A minibinder against glutathione S-transferase from Maricaulis

The starting design is a 93-residue helical minibinder that meets its target, glutathione S-transferase from Maricaulis or possibly one domain of it, through helices 1 and 3. All structures and binding effects described here are computed, and none has been measured.

Target sequence: MQSGRMDTVLNETCPWSGKPVAADSLTDYRGHTVGFCNPGCRDKFRVALQFFDGLMETPTGAGTEKVNKT

Starting binder: SWSKEEKAFFLDIIKDLQKRIKELKIKVEKKLKKKGGKSKKLLRVKTAINIASNTLTKIKTGIKNGTAFKRRTGETLLRIIMAYMLWQKAINN

Predicted structure:
Amino acid sequence: MQSGRMDTVLNETCPWSGKPVAADSLTDYRGHTVGFCNPGCRDKFRVALQFFDGLMETPTGAGTEKVNKT
Amino acid sequence: SWSKEEKAFFLDIIKDLQKRIKELKIKVEKKLKKKGGKSKKLLRVKTAINIASNTLTKIKTGIKNGTAFKRRTGETLLRIIMAYMLWQKAINN
């Protein structure tokens, strides 16, 4: 967790707040290190990933759309 | 169908992205003006930003009306989030 990953962070500003990225608020996404202004915004992105990735994985049988995780 | 919580979560993300995209569009237009409108890279980014802005408006309406497809909406939002991050890098160097 205590790496020089700020050197490789893709973005300069948080997509949620527009504030500068902080070193304690990074995460990996599709081979990139992406950053946020605080841990709360980073966690918001992780929650969004869970929703969107869950939707993009195999739908459950019957052809009915479901939201599996909140 | 969309739960109330799902609508709120997606709409909140879209609201933030609309603000960020609008800000980035202004930056790109200012940089283009300084270069006399002749940067091919900035022109491509401007076009992509306009498409993303229009897409966010369409998705917002579709979520509110219950006509949006959740899986496609999620895929599109992730692509726009990633594009926003990449565009910041592209316009700086």

On helix 1, binder F9 and F10 lie against the target's helical V47, A48, F51 and F52, while binder D12 and D16 pair with target K44. Helix 3 runs from target L55 and M56, past a strand surface at Y29, H32 and V34, to the loop spanning L10 to W16. Each step makes swaps in the reference, the best binder so far.

Step 1. E5Y, F10S, D16S and M85F together are expected to improve binding greatly. Binder Y5 gains a contact with target F51, and F85 keeps the methionine's partners, target L10, N11, P15, V34 and F36, while adding F45. Binder S10 only grazes the patch around target F52, and S16 gives up the salt bridge to target K44. The new aromatic packing may outweigh those losses, though no swap is isolated. This becomes the reference.

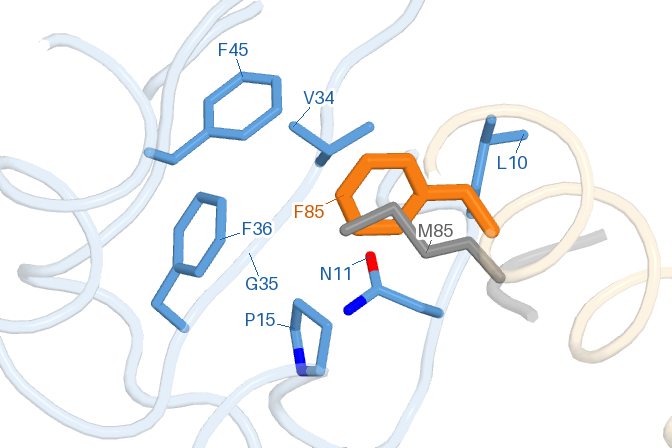
M85F amid target L10, P15, V34, F36 and F45, with the old side chain gray, the new one orange and target residues blue. These views use one predicted model apiece and draw its polar contacts as dashes; only those that persist from model to model count as bonds in the text.

Step 2. E6A, S10W, R20F and M82Q yield a binder predicted to grip far less firmly. It has no reliable placement, so new contacts cannot be read. In the reference, binder E6 rests on target F51 and L55, R20 hydrogen-bonds to the backbone of target W16, and M82 covers target Y29 and H32. Phenylalanine cannot make that bond, and tryptophan may crowd position 10. The reference stands.

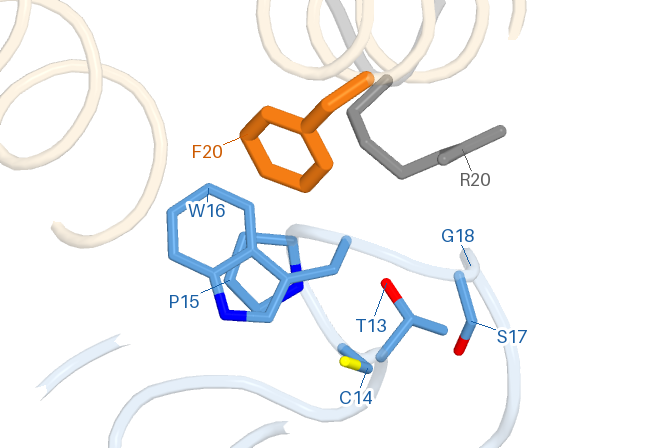
R20F near target P15, W16 and G18, with the variant laid onto the earlier pose.

Step 3. The interface after Q18E, R71K, E75M and F85P is predicted to be far less stable. Binder positions 71 and 75 let go of target M56, and P85 reaches only target L10 and N11. Proline probably leaves the pocket underfilled and strains helix 3. Binder position 18 stays clear of the target. None is kept.

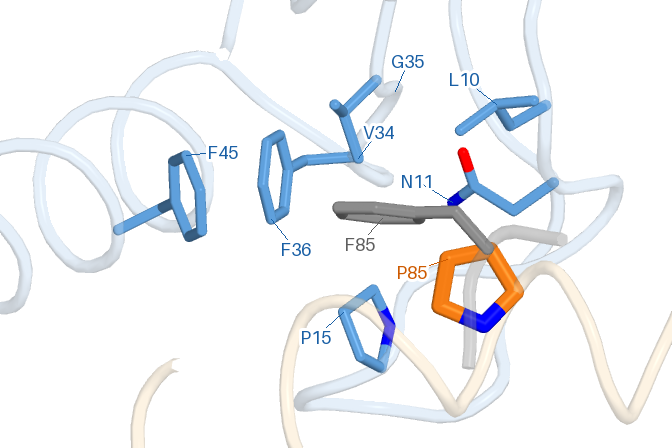
F85P beside target L10, N11, P15, V34, F36 and F45.

Step 4. For L78R, the prediction is improved binding. The binder's leucine lay on target L49 and F52; arginine keeps F52 and adds a salt bridge to target D53. Its long stem seems to serve as packing while its charged tip finds a partner, apparently outweighing the like charge of nearby target R30. The swap joins the reference.

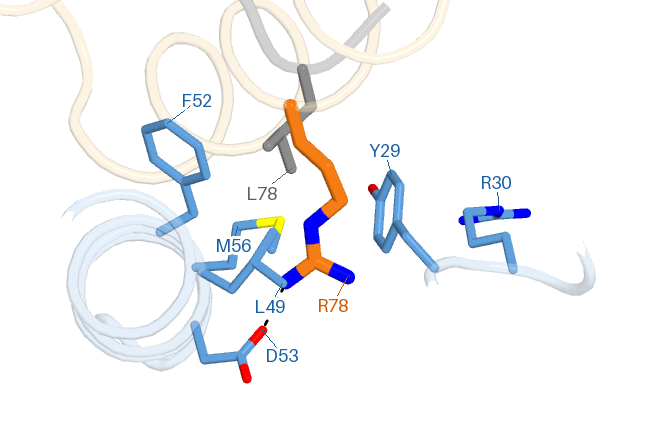
L78R among target R30, L49, F52 and D53.

Step 5. E6L, F69Y, R71L and L77A place the design far below the reference in predicted binding. No dependable pose emerges. The swaps alter binder contacts with target F51 and L55 (E6), the tail around T64 (F69), M56 (R71) and F52 (L77). Alanine may leave a gap over F52, but the causes cannot be separated. All are dropped.

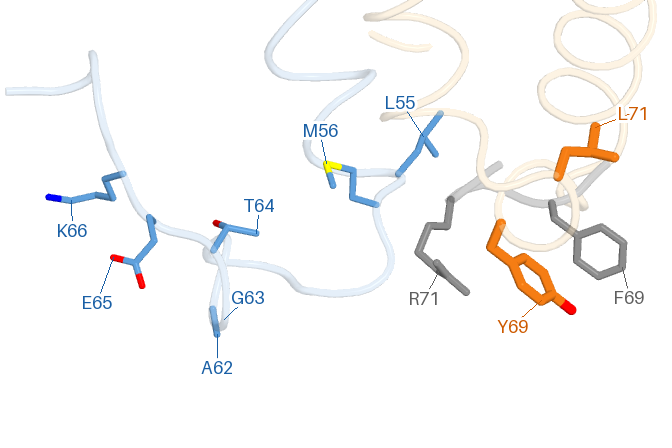
F69Y and R71L near target L55, M56, T64 and K66.

Step 6. E6D, M82F, F85V and Q88R are expected to weaken binding severely. The docking is uncertain. Valine is probably too small for the pocket binder F85 fills, and arginine may not reproduce the hydrogen bonds from binder Q88 to target E12 and T13. The reference is unchanged.

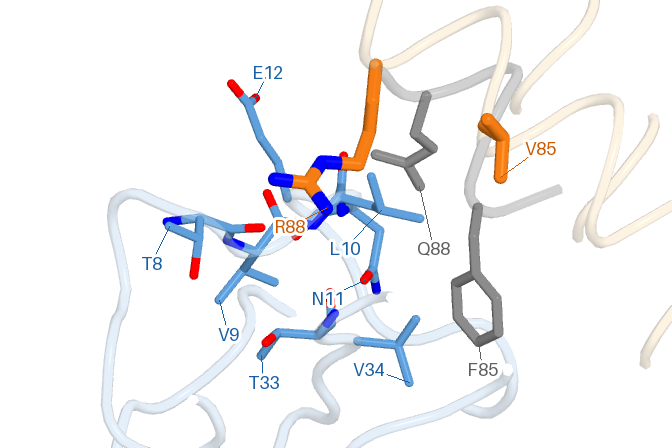
F85V and Q88R near target L10, N11, E12 and V34, with the variant laid onto the earlier pose.

Step 7. E6I gives a much looser predicted grip. The binder's glutamate lay across target F51 and L55, whereas isoleucine just brushes F51. Binder S10 and K70 also lose contact with that pair, despite some new packing elsewhere. A shorter, branched side chain may fit poorly here even though the surface is hydrophobic. E6 stays.

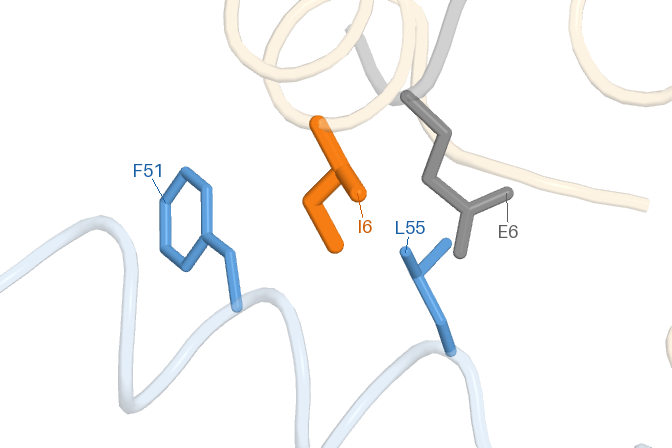
E6I beside target F51 and L55.

Step 8. After R78K, F85L, Q88V and N92I, the modelled interface is far less stable. The binder finds no trustworthy position. Valine and isoleucine cannot supply the side-chain hydrogen bonds that binder Q88 and N92 make to the target loop at E12 and T13, and leucine offers less surface than F85. Any of these could contribute, and nothing carries forward.

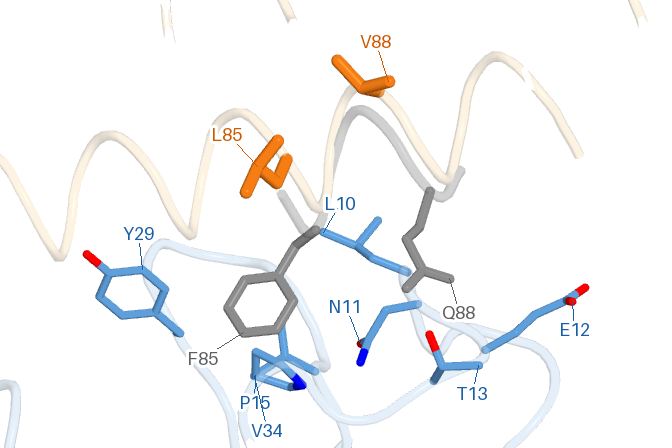
F85L and Q88V near target L10, E12, T13 and V34, with the variant laid onto the earlier pose.

Step 9. With A68S, predicted binding is essentially unaltered. This binder loop position has no lasting target contact as alanine or serine, so the added hydroxyl probably has little to act on. The reference keeps A68.

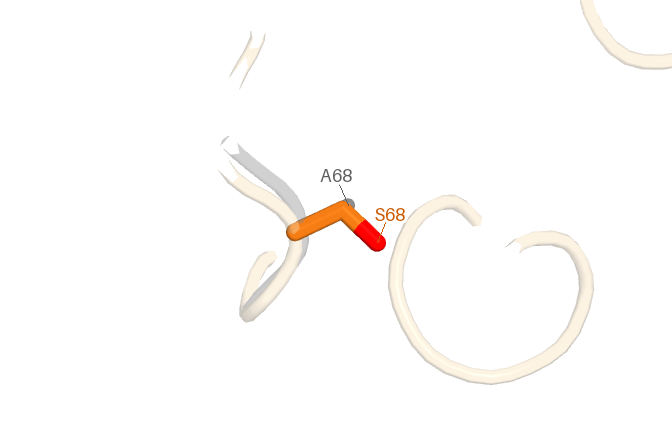
A68S, with the old binder laid onto the new pose and no target residue close enough to draw.

Step 10. D12A, L77A, I81K and K89Q fall far below the reference in predicted binding. No pose is convincing. Alanine at binder position 12 cannot pair with target K44, and lysine at 81 would put a charge where isoleucine nestles among target W16, F45 and F52. Burying that charge is a likely cost, though not one tested alone. The set is discarded.

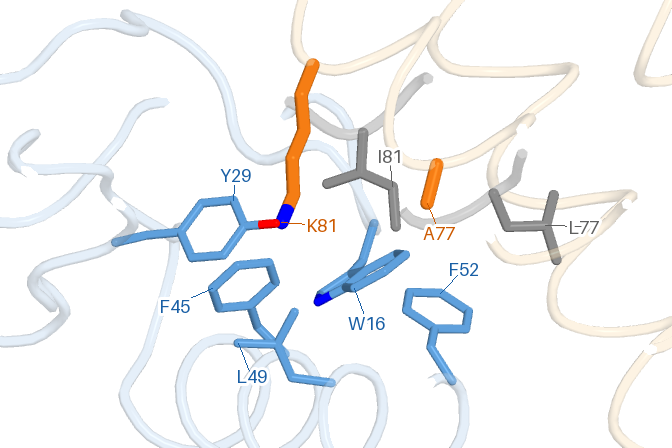
I81K and L77A near target W16, F45 and F52, with the variant laid onto the earlier pose.

Step 11. I13T, L77P, R78S and I81V are expected to weaken binding sharply. The binder shifts: its positions 13, 77 and 81 all lose target F52, and S78 has no salt bridge to target D53. Helix 1 also slips off target L55. Smaller side chains and a proline within helix 3 plausibly undermine the central packing. The reference holds.

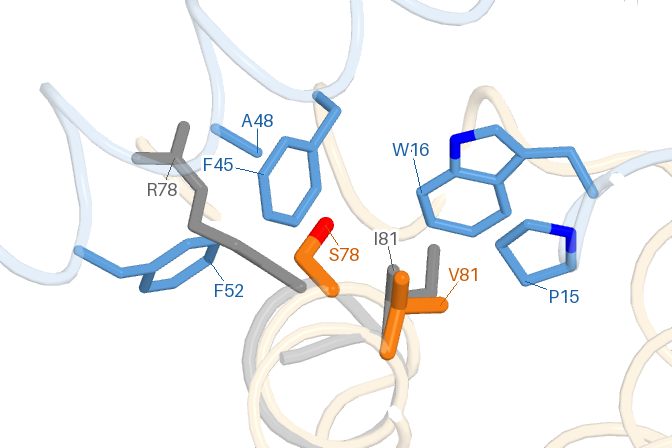
R78S and I81V near target W16, F45 and F52, with the old binder laid onto the new pose.

Step 12. R20K, G66A, F69M and Y84W yield a binder predicted to hold much less firmly. Its placement is unresolved. In the reference, binder R20 and Y84 both touch target P15 and hydrogen-bond to its loop, at W16 and T13 respectively. Lysine and tryptophan would move those donors, which may spoil the fit. None is adopted.

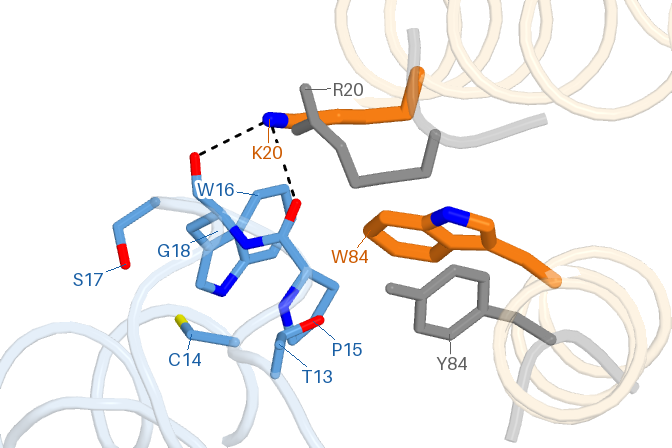
R20K and Y84W along the target loop from T13 to G18.

Step 13. The interface after F85W is predicted to be much less stable. Tryptophan keeps most of the phenylalanine's partners but trades target P15 for Y29, and binder Y84 loses target C14. The larger ring probably sits differently and disturbs packing against the loop. F85 stays.

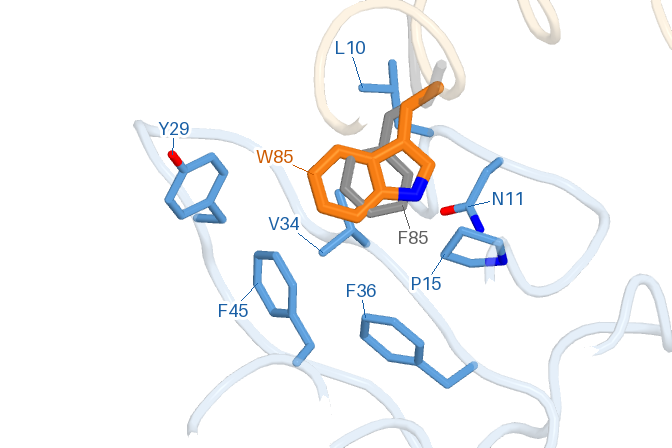
F85W among target L10, P15, Y29, V34, F36 and F45.

Step 14. The prediction for W2F, R78N, I81E and F85M is heavily impaired binding. No credible pose is found. Asparagine cannot form the salt bridge to target D53, and glutamate at binder position 81 would face the target's aromatic cluster, echoing the lysine in step 10. The reference remains.

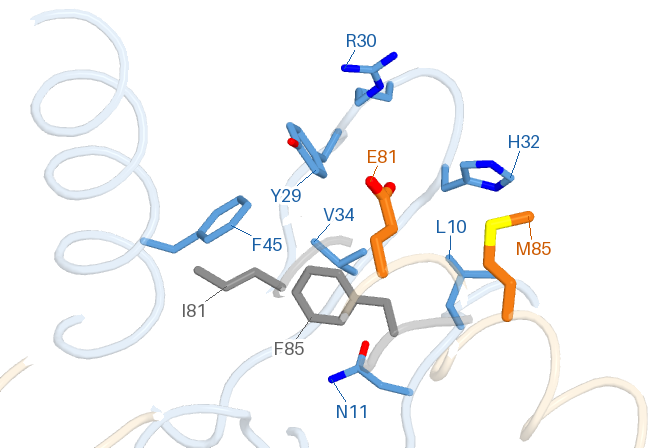
F85M and I81E near target Y29, V34 and F45, with the variant laid onto the earlier pose.

Step 15. S10F, F69A, R78L and F85M put predicted binding far below the reference. Three of these restore starting residues. Binder F10 reaches target F52, but L78 lacks the D53 salt bridge, M85 misses target F45, and A69 releases the target's tail. Binder W2 and E6 also leave target L55, perhaps displaced by the bulk at position 10. All are set aside.

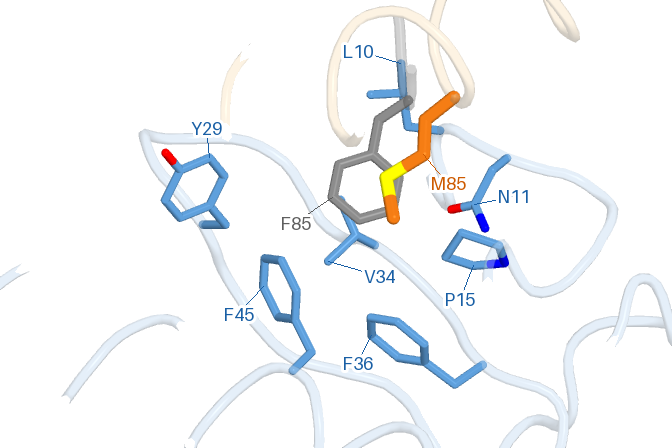
F85M beside target L10, P15, V34, F36 and F45.

Step 16. E6Q is expected to weaken binding greatly. Glutamine keeps target F51 but loses L55, as isoleucine did, and binder K70 and R71 lose target L55 and M56. Since the shape hardly changes, the glutamate's charge may help organize this end of the interface. It has no salt bridge to the target, however, so the contacts do not fully explain the drop. E6 is retained.

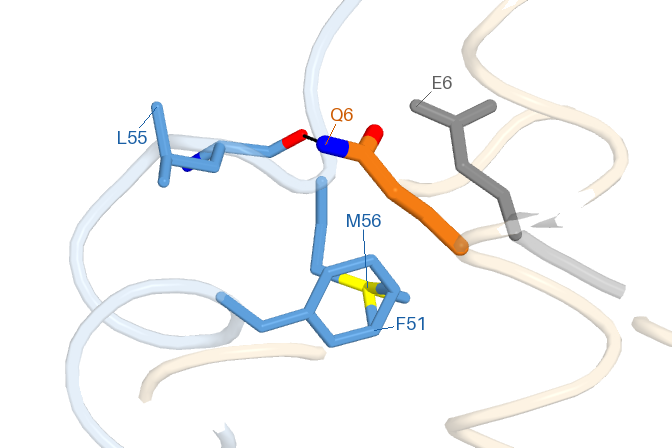
E6Q beside target F51, L55 and M56.

Step 17. I21Y, G74A, W87Y and N93Q yield a binder predicted to grip more firmly. Binder G74 only skimmed target F52, L55 and M56, and alanine now settles against them. Its methyl group plausibly fills a small gap and steadies helix 3. The other swaps make no persistent target contact, but indirect effects cannot be excluded. All four enter the reference.

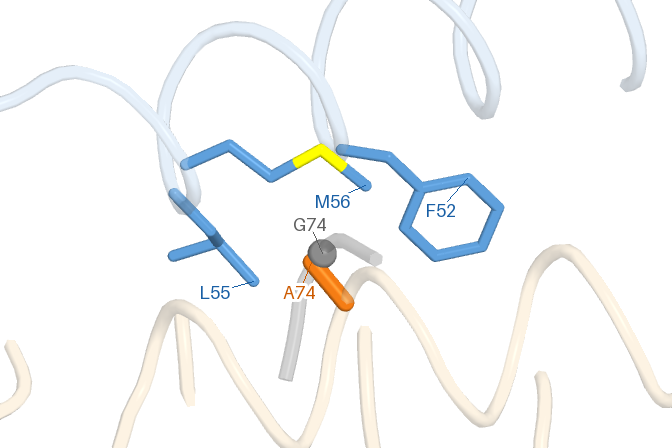
G74A facing target F52, L55 and M56.

Step 18. After Y84R, the modelled interface is far less stable. Arginine preserves the hydrogen bonds to target T13 and the contact with P15 but loses C14. Nearby, binder I81 loses target W16 and F85 loses target F36. Hydrogen bonding alone seems insufficient, and the tyrosine ring may help seat this stretch of helix. Y84 stays.

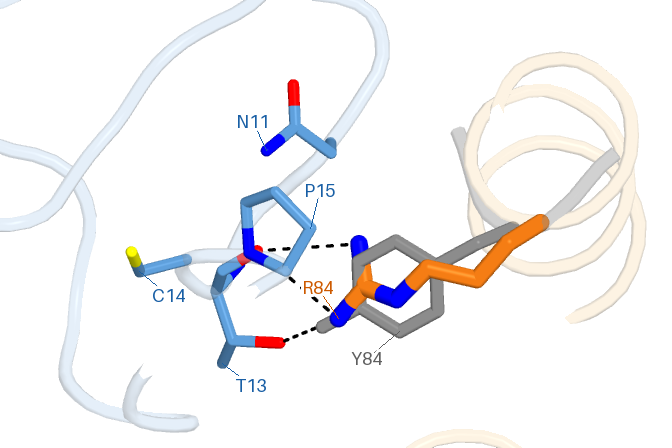
Y84R beside target T13, C14 and P15.

Step 19. For S10A, R71K, R78L and F85P, the prediction is greatly impaired binding. Binder K71 loses the hydrogen bond to the backbone of target M56. Binder L78 packs on target L49, F52 and M56 but forfeits the D53 salt bridge and a hydrogen bond to L49's backbone. Proline again leaves most of the pocket at position 85 untouched, and binder A10 only grazes target F51. The reference is unchanged.

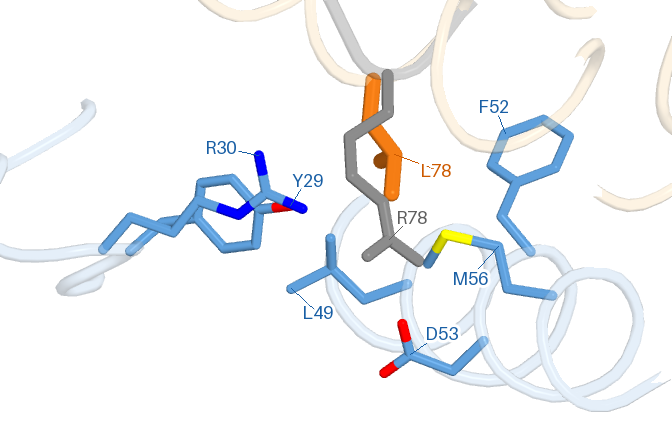
R78L among target R30, L49, F52, D53 and M56.

The best design is the reference from step 17, carrying E5Y, F10S, D16S, I21Y, G74A, L78R, M85F, W87Y and N93Q. It has a confidently modelled interface and is predicted to bind far better than the start.

Final binder: SWSKYEKAFSLDIIKSLQKRYKELKIKVEKKLKKKGGKSKKLLRVKTAINIASNTLTKIKTGIKNGTAFKRRTAETLRRIIMAYFLYQKAINQ

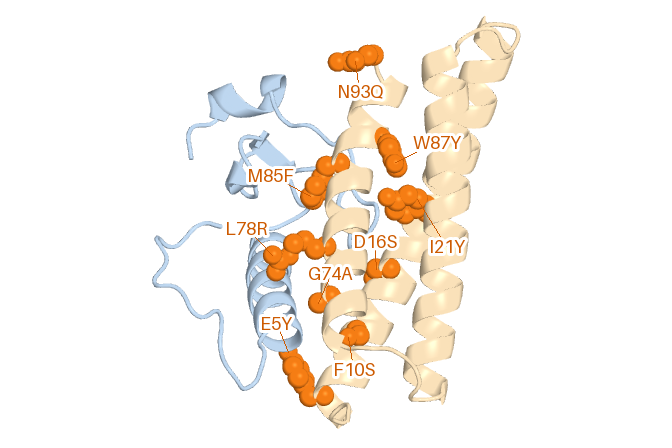
The final complex, with the target pale blue, the binder pale orange and side chains that differ from the start as orange spheres.

The predictions favor a close-fitting hydrophobic center with polar contacts at its edges. Single swaps give the firmest guidance: phenylalanine over tryptophan at binder position 85, in the pocket around target P15, V34 and F45; tyrosine at 84 against target T13 to P15; arginine at 78 to span target F52 and D53; and glutamate at 6 beside target F51 and L55.

Grouped swaps more tentatively favor alanine at binder position 74, tyrosine at 5, serine at 10, and aliphatic residues at 13, 77 and 81 around target F52. They also support keeping binder R20, Q88 and N92 as hydrogen-bond partners for the target loop, and binder D12 opposite target K44. The predictions argue against proline in helix 3, charge at binder position 81, and assuming that a larger or greasier side chain will suit every hydrophobic patch.